A phenylalanine on one strand of the target, a NUDIX hydrolase from Rhodobacterales, offers its ring at a site shared with helical glutamates, a loop arginine and an extended N-terminal segment.

Target sequence: MSYTYDFPRPSVTTDILVFSIRDGKLQVLLIERKFDPHKGAWAIPGGFVQMDEDLETGALRELQEETGLSGIPIRQLGAYGAPERDPRGRVITIAFIALVPSDDLIAQGGSDAQDARWFPLDALPPLAFDHAQILADGRARLASDVTPSIQERALVAFDFLPESFTLSQAQLVFETLRGEEMDKRNFRKWLSNSWEIEDTGEKSTGGRHRPAALFRLKR

The starting minibinder, 89 residues long: PVFNVRIELPDGRAVEADAKMEDDKAEARLELPDGRIADVTIDKEKRMFLIQVKIDGKIVMLHAPEEDGGLPLTVKLYSGDKVTISRIQ

Modelled complex:
Amino acid sequence: MSYTYDFPRPSVTTDILVFSIRDGKLQVLLIERKFDPHKGAWAIPGGFVQMDEDLETGALRELQEETGLSGIPIRQLGAYGAPERDPRGRVITIAFIALVPSDDLIAQGGSDAQDARWFPLDALPPLAFDHAQILADGRARLASDVTPSIQERALVAFDFLPESFTLSQAQLVFETLRGEEMDKRNFRKWLSNSWEIEDTGEKSTGGRHRPAALFRLKR
Amino acid sequence: PVFNVRIELPDGRAVEADAKMEDDKAEARLELPDGRIADVTIDKEKRMFLIQVKIDGKIVMLHAPEEDGGLPLTVKLYSGDKVTISRIQ
Repeated sequence: MSYTYDFPRPSVTTDILVFSIRDGKLQVLLIERKFDPHKGAWAIPGGFVQMDEDLETGALRELQEETGLSGIPIRQLGAYGAPERDPRGRVITIAFIALVPSDDLIAQGGSDAQDARWFPLDALPPLAFDHAQILADGRARLASDVTPSIQERALVAFDFLPESFTLSQAQLVFETLRGEEMDKRNFRKWLSNSWEIEDTGEKSTGGRHRPAALFRLKR
Repeated sequence: PVFNVRIELPDGRAVEADAKMEDDKAEARLELPDGRIADVTIDKEKRMFLIQVKIDGKIVMLHAPEEDGGLPLTVKLYSGDKVTISRIQ
């Protein structure tokens, strides 16, 4: 196939943070770069997305090619697009997270990688590109996902509510964002178990509905 | 492999150079008809050709798979110059 572009285009890559608990420590799977820039530094497994594949497909393909790992669920962490992050040119990467049990197959390196190794997060080698930041963000995501406030990703729902709100208003916002109805009792129990919601002592005002208690998210 | 690099200016004047890949790297330096210098580097990394075109300090990166020919590849730069990379061997 041949390609003709009327304008320069950024390249897109995927990078996959693979975490495991090994020898009692949180560890990340890294590969040693064999090419400039950053030859000899360690990098998050990844590569260029092909023209006919979706992001998750590309991430899983690169993970298999570089580490031998397959069949692992992944989830997106975010996009990294600082203009100078890759000295070769304009590259945007979509980072992913994978969590693997310690008894998974040992990575053997793919046809293009020499070494894939697990590193404890308290003893990381020098990292290529902006991968230290990507790894730090992934680590922070793991910490937030396992805190007592397990619904941290759902915190964005409160940005659609006034500072003081009724529980019915909150339920409508969460149902709208989730795309499904929720049982009133189960929703209220879940809400109070997930967040610190305090009664303001005031009630809603308006001619259309009976007054209801107003609450506030304690941030 | 051997690559041809062709750069065509907006006025239709063009230059070409061939670049032979040795040790997974091919390079070409072209003097454009208007006096600008173009540096083109093609690196093979894994099964991809990574192509860097530098003109007037501005860098554009392209990539193509080694197999099934993502080449020839043509890009029109913001300057109006057109760069075509072809594999001729």

Nothing here has been assayed, so all structures and effects on binding are a model's predictions. Each step alters the working design, the best so far.

Step 1. Binder Lys46 forms salt bridges with target Glu62 and Glu66 and hydrogen-bonds to the Gly46 backbone, while binder His63 meets target Ser11 and Phe48. Do K46N and H63L strengthen binding?

Prediction: No, binding gets far weaker, with no reliable placement on the target. Losing the positive charge may contribute. The starting design stays.

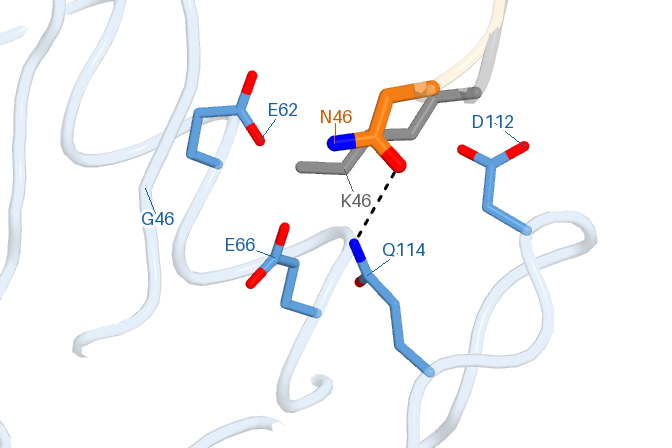
K46N, with the old side chain gray, the new one orange, and target residues including Gly46, Glu62 and Glu66 blue. Dashes in these pictures mark polar contacts in a single prediction; the description keeps to bonds found in a majority of the models.

Step 2. Binder Thr74 and Lys76 pair with the target's N-terminal strand through their backbones and rest against its Thr4 and Asp6, respectively. Would T74Y and K76E tighten the grip?

Prediction: No, the grip weakens greatly and the pose is uncertain. Glutamate may repel target Asp6, or tyrosine may crowd the paired strands.

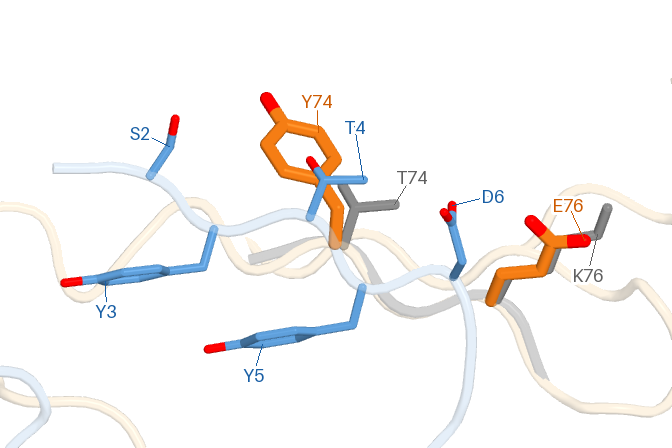
T74Y and K76E overlaid on the earlier pose, beside target Ser2 through Asp6.

Step 3. Binder Glu45 pairs with target Arg33 and Arg88, and binder Val60 lies against target Pro8. With E45R and V60K, is binding stronger or weaker?

Prediction: Much weaker, with no dependable docking. Placing arginine beside two target arginines plausibly turns attraction into repulsion.

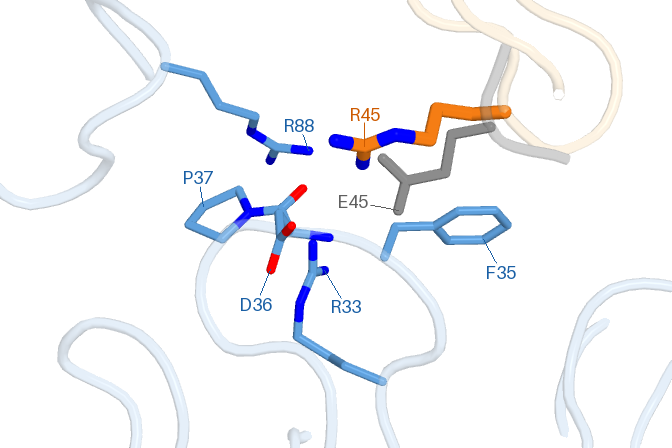
E45R overlaid on the earlier pose, near target Arg33, Phe35 and Arg88.

Step 4. Binder Gln52 hydrogen-bonds to the backbone of target Arg88, and binder Leu77 grazes target Pro8. Is the Q52D, L77M variant a stronger binder?

Prediction: No, it is far weaker, and its contacts are unresolved. Aspartate may be unable to reproduce glutamine's hydrogen bond.

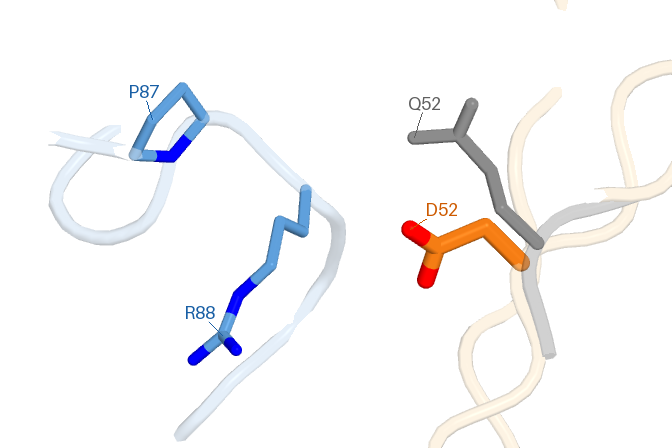
Q52D beside target Pro87 and Arg88.

Step 5. In the binder's loops, Asp68 skims target Met1 and Tyr78 covers target Phe7 and Pro8. Do D68P and Y78L improve recognition?

Prediction: No, recognition worsens sharply and no clear pose emerges. Leucine may miss the ring's broad packing, or proline may strain its loop.

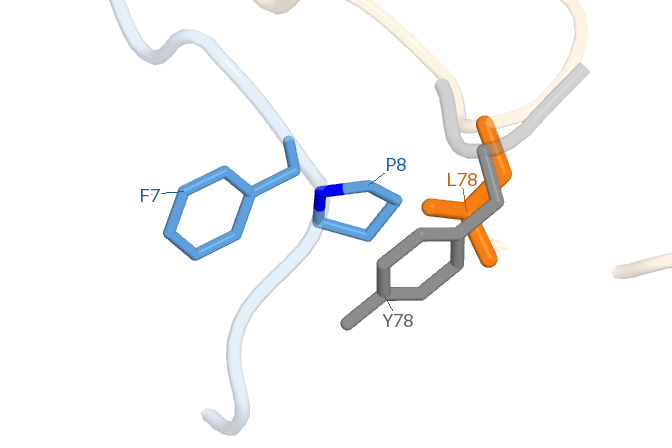
Y78L beside target Phe7 and Pro8.

Step 6. Binder Lys44 just reaches target Phe35, and binder Thr74 sits against target Thr4. Are K44W and T74I together beneficial, detrimental or neutral?

Prediction: Strongly detrimental, leaving the placement in doubt. As in step 2, position 74 may resist a larger side chain, though neither step isolates it.

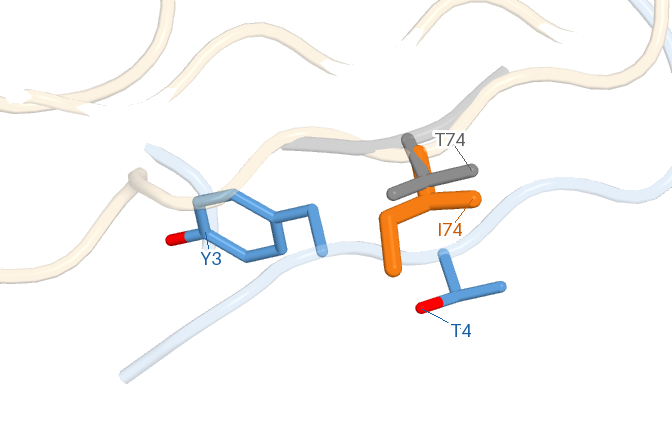
T74I beside target Tyr3 and Thr4.

Step 7. Binder Lys46 reaches from its loop to the target's glutamates, and binder Leu50 leans on target Phe48. Do K46R and L50D strengthen binding?

Prediction: No, binding falls steeply, without a trustworthy pose. Aspartate is probably a poor neighbour for the nonpolar ring, and arginine may fit badly too.

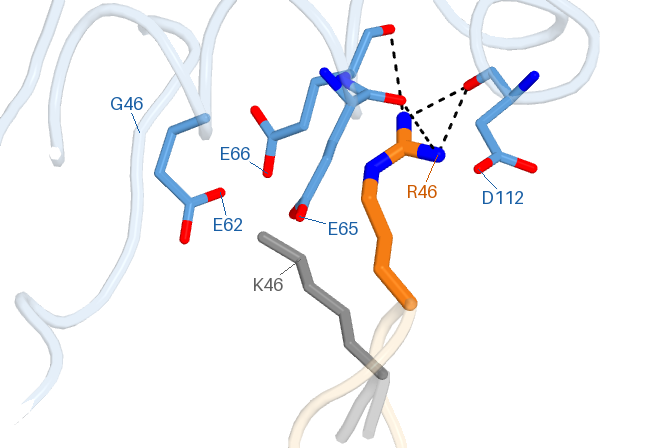
K46R near target Gly46, Glu62, Glu65 and Glu66.

Step 8. Binder Gly69 shares a backbone hydrogen bond with target Met1. Would G69A, combined with K46R at the target's glutamates, strengthen the grip?

Prediction: No, it weakens the grip, though less severely than step 7. The pose is again uncertain. Charge alone may not suffice at position 46, or the loop may need glycine's flexibility.

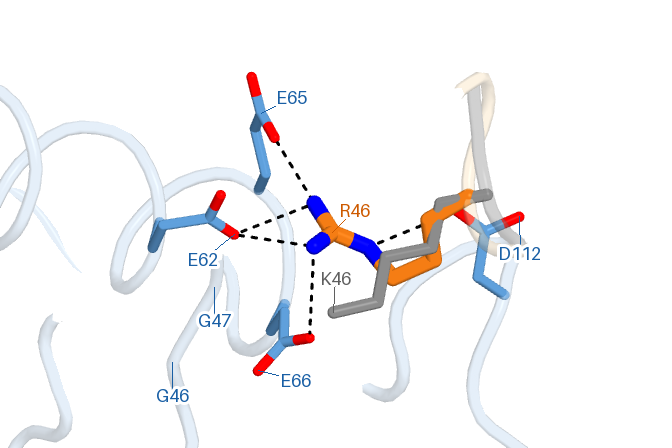
K46R near target Gly46, Gly47, Glu62 and Glu66.

Step 9. Binder Lys44 and Glu45 both border target Phe35, with the glutamate also engaging target Arg33 and Arg88. Which word fits binding after K44R and E45N: stronger or weaker?

Prediction: Weaker, by a wide margin, with no settled pose. A likely cost is that neutral asparagine cannot form the salt bridges.

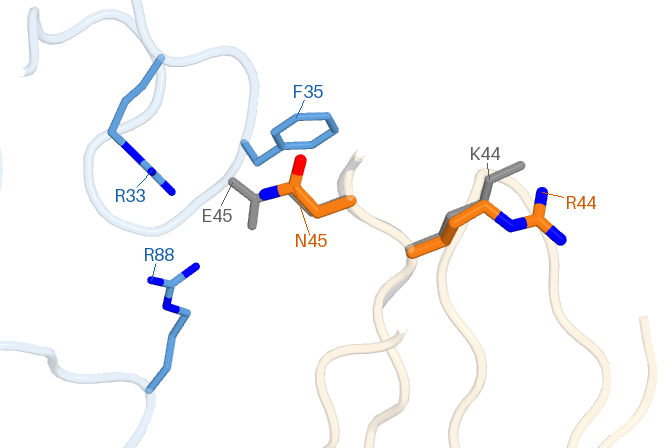
E45N and K44R overlaid on the earlier pose, near target Arg33, Phe35 and Arg88.

Step 10. Binder Leu62 and Ala64 share a strand, and neither has lasting contact with the target. Is the L62F, A64P variant a stronger binder?

Prediction: Yes, stronger, and both changes enter the working design. Binder Phe62 nestles against target Phe48, Arg88, Gly89 and Val91, and its backbone hydrogen-bonds to target Ser11. Binder Pro64 rests on target Ser11 and Phe48.

Nearby, binder Met61 releases target Phe48 and Arg88, and packing against target Pro8 passes from binder Val60 to Val75. The two new rings probably cover this largely nonpolar patch better, although their contributions cannot be separated.

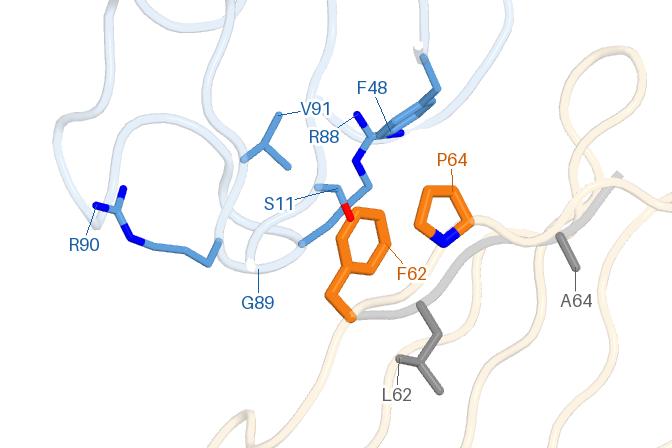
L62F and A64P with target Ser11, Phe48, Arg88, Gly89 and Val91.

Step 11. Binder Arg47, in a loop, forms a salt bridge with target Glu65 but lies near the target's like-charged Arg61. Binder Gly69 now only brushes target Met1 and Tyr3. Do R47H and G69E improve recognition?

Prediction: No, recognition becomes much worse and the docking unreliable. Losing the salt bridge or glycine's flexibility may outweigh any relief from repulsion.

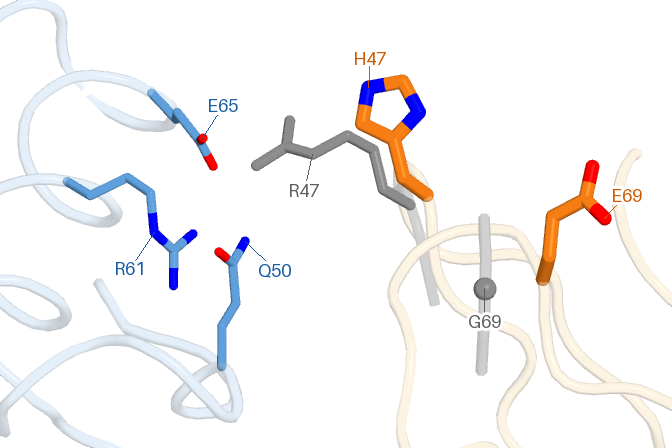
R47H and G69E, shown with target Gln50, Arg61 and Glu65.

Step 12. Binder Leu50 contacts target Phe48, while binder Val60 hardly reaches target Pro8. Which label suits L50M with V60S: beneficial, detrimental or neutral?

Prediction: Heavily detrimental, with no convincing pose. Leucine's branched shape may matter, or serine may support the strand less well than valine.

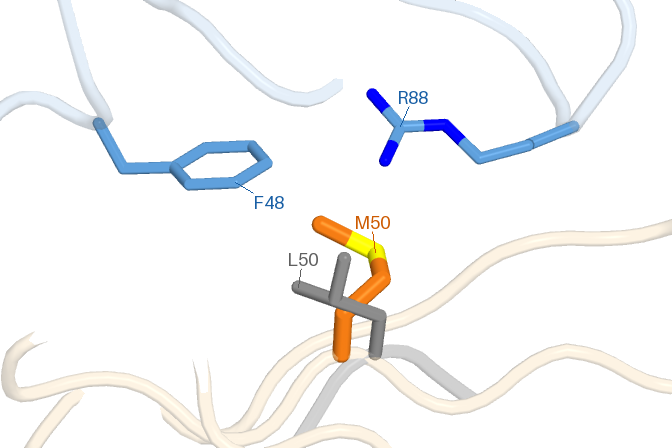
L50M beside target Phe48 and Arg88.

Step 13. Binder Asp43 and Pro65 lie in strands, neither consistently touching the target. Do D43Q and P65A strengthen binding?

Prediction: Yes, greatly, and the working design takes both. Binder Gln43 only grazes target Phe35 and binder Ala65 makes no persistent contact, but binder Met48 now settles against target Phe48. These contacts hardly explain so large a gain. Removing proline might relax the strand.

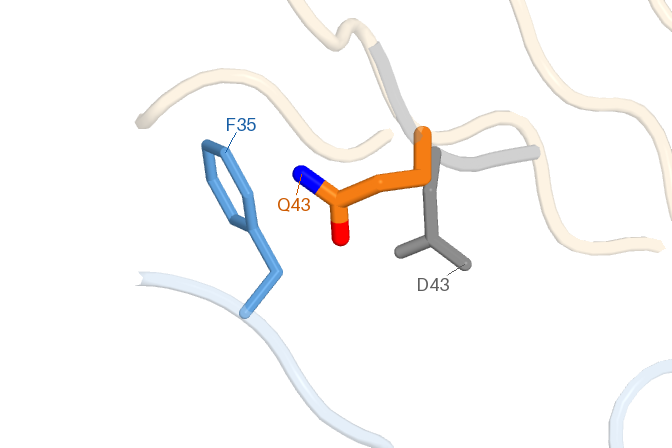
D43Q beside target Phe35.

Step 14. Binder Arg47 still pairs with target Glu65, and binder Gln52 bonds to the backbone of target Arg88. Would R47M and Q52Y firm up the grip?

Prediction: No, it loosens considerably. Binder Met47 disengages, binder Tyr52 lies against target Arg88 without the hydrogen bond, and binder Phe62 loses its bond to target Ser11. Packing apparently cannot replace these polar links.

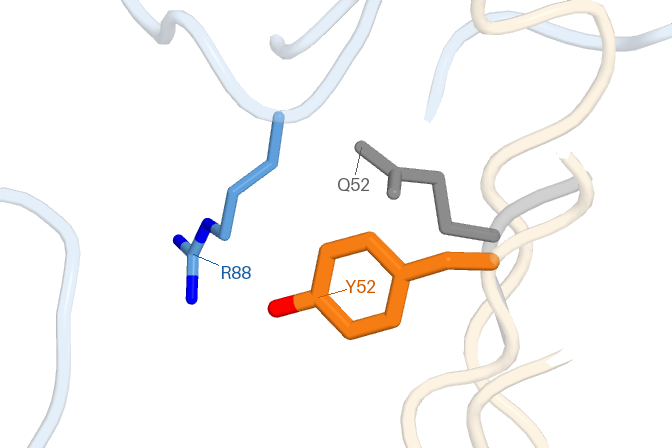
Q52Y beside target Arg88.

Step 15. Binder Pro64 sits on target Ser11 and Phe48, and binder Gly70 lightly touches target Tyr3. With P64L and G70F, is binding stronger or weaker?

Prediction: Far weaker. Neither new residue holds a contact, binder Met48 and Phe62 leave target Phe48, and the bond from Phe62 to target Ser11 disappears. Binder Met61 moves onto the patch instead, suggesting that the strand has shifted unfavorably.

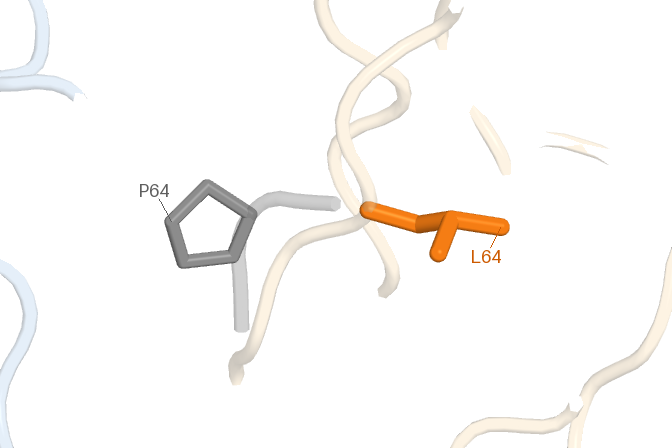
P64L with the old binder overlaid on the new pose and no target residue near enough to draw.

Step 16. Binder Glu45 meets target Phe35 and Arg88, while binder Phe62 occupies the patch around target Phe48 and Val91. Is the E45Q, F62A variant a stronger binder?

Prediction: No, it is much weaker and cannot be placed reliably. Removing the charge, the aromatic ring or both could account for this.

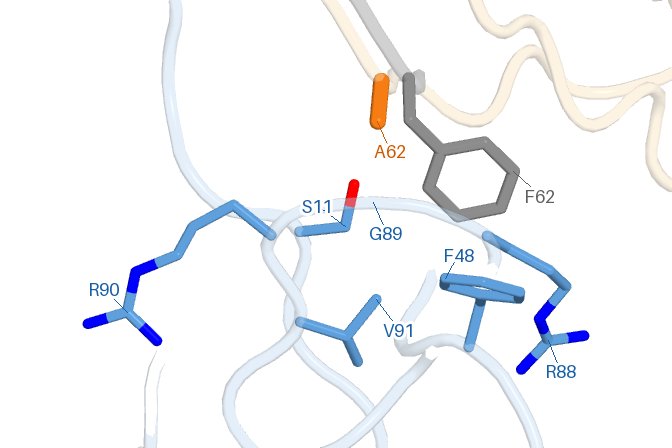
F62A with target Ser11, Phe48, Arg88 and Val91.

Step 17. Binder Lys46 ties together target Gly46, Glu62 and Glu66, and binder Leu73 lies against target Tyr3 and Tyr5. Do K46M and L73K improve recognition?

Prediction: No, recognition deteriorates greatly. Binder Met46 merely brushes target Glu66 and Asp112. Binder Lys73 takes over its neighbour Pro72's contacts with target Ser2 and Tyr3, and binder Phe62 loses its bond to target Ser11. Lost salt bridges and a slipped strand pairing are plausible causes.

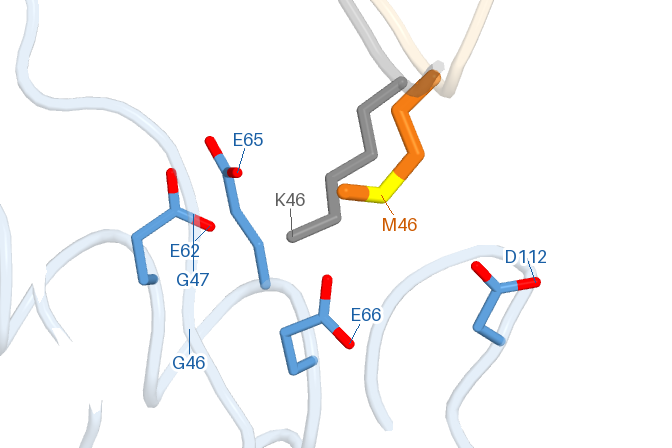
K46M near target Gly46, Glu62, Glu66 and Asp112.

The best design overall carries L62F and A64P from step 10 and D43Q and P65A from step 13. It is predicted to bind far better than the start, with a confidently modelled interface.

Final sequence: PVFNVRIELPDGRAVEADAKMEDDKAEARLELPDGRIADVTIQKEKRMFLIQVKIDGKIVMFHPAEEDGGLPLTVKLYSGDKVTISRIQ

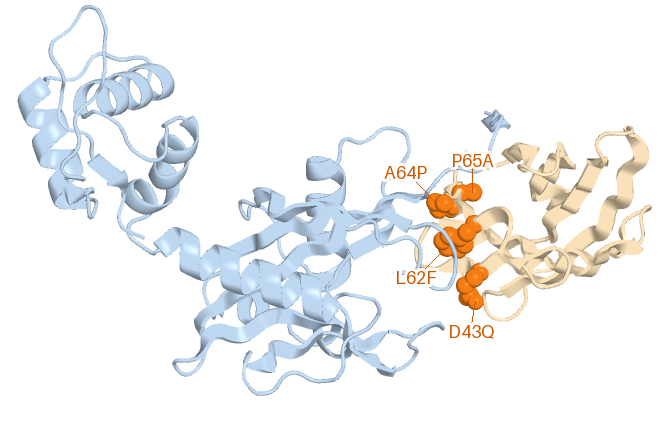
The final complex, with the target pale blue, the binder pale orange and side chains that differ from the start as orange spheres.

The predictions favor a binder that surrounds target Phe48 with nonpolar side chains, here Met48, Leu50, Phe62 and Pro64. Around that patch they favor matched polar partners: binder Lys46 for target Glu62 and Glu66, binder Arg47 for target Glu65, and binder Glu45 and Gln52 for the charge and backbone of target Arg88. Binder Pro72 through Lys76 should stay paired with the target's N-terminal strand, with nonpolar Leu73, compact Thr74 and nearby aromatic Tyr78 supplying packing. Binder Gln43 and Ala65 are favored together despite little direct contact.

The predictions argue against neutralizing or reversing the paired charges, placing a charge against target Phe48, and adding bulk at binder Gly69, Gly70 or Thr74. Because every change comes paired with another, each single-position preference remains an inference.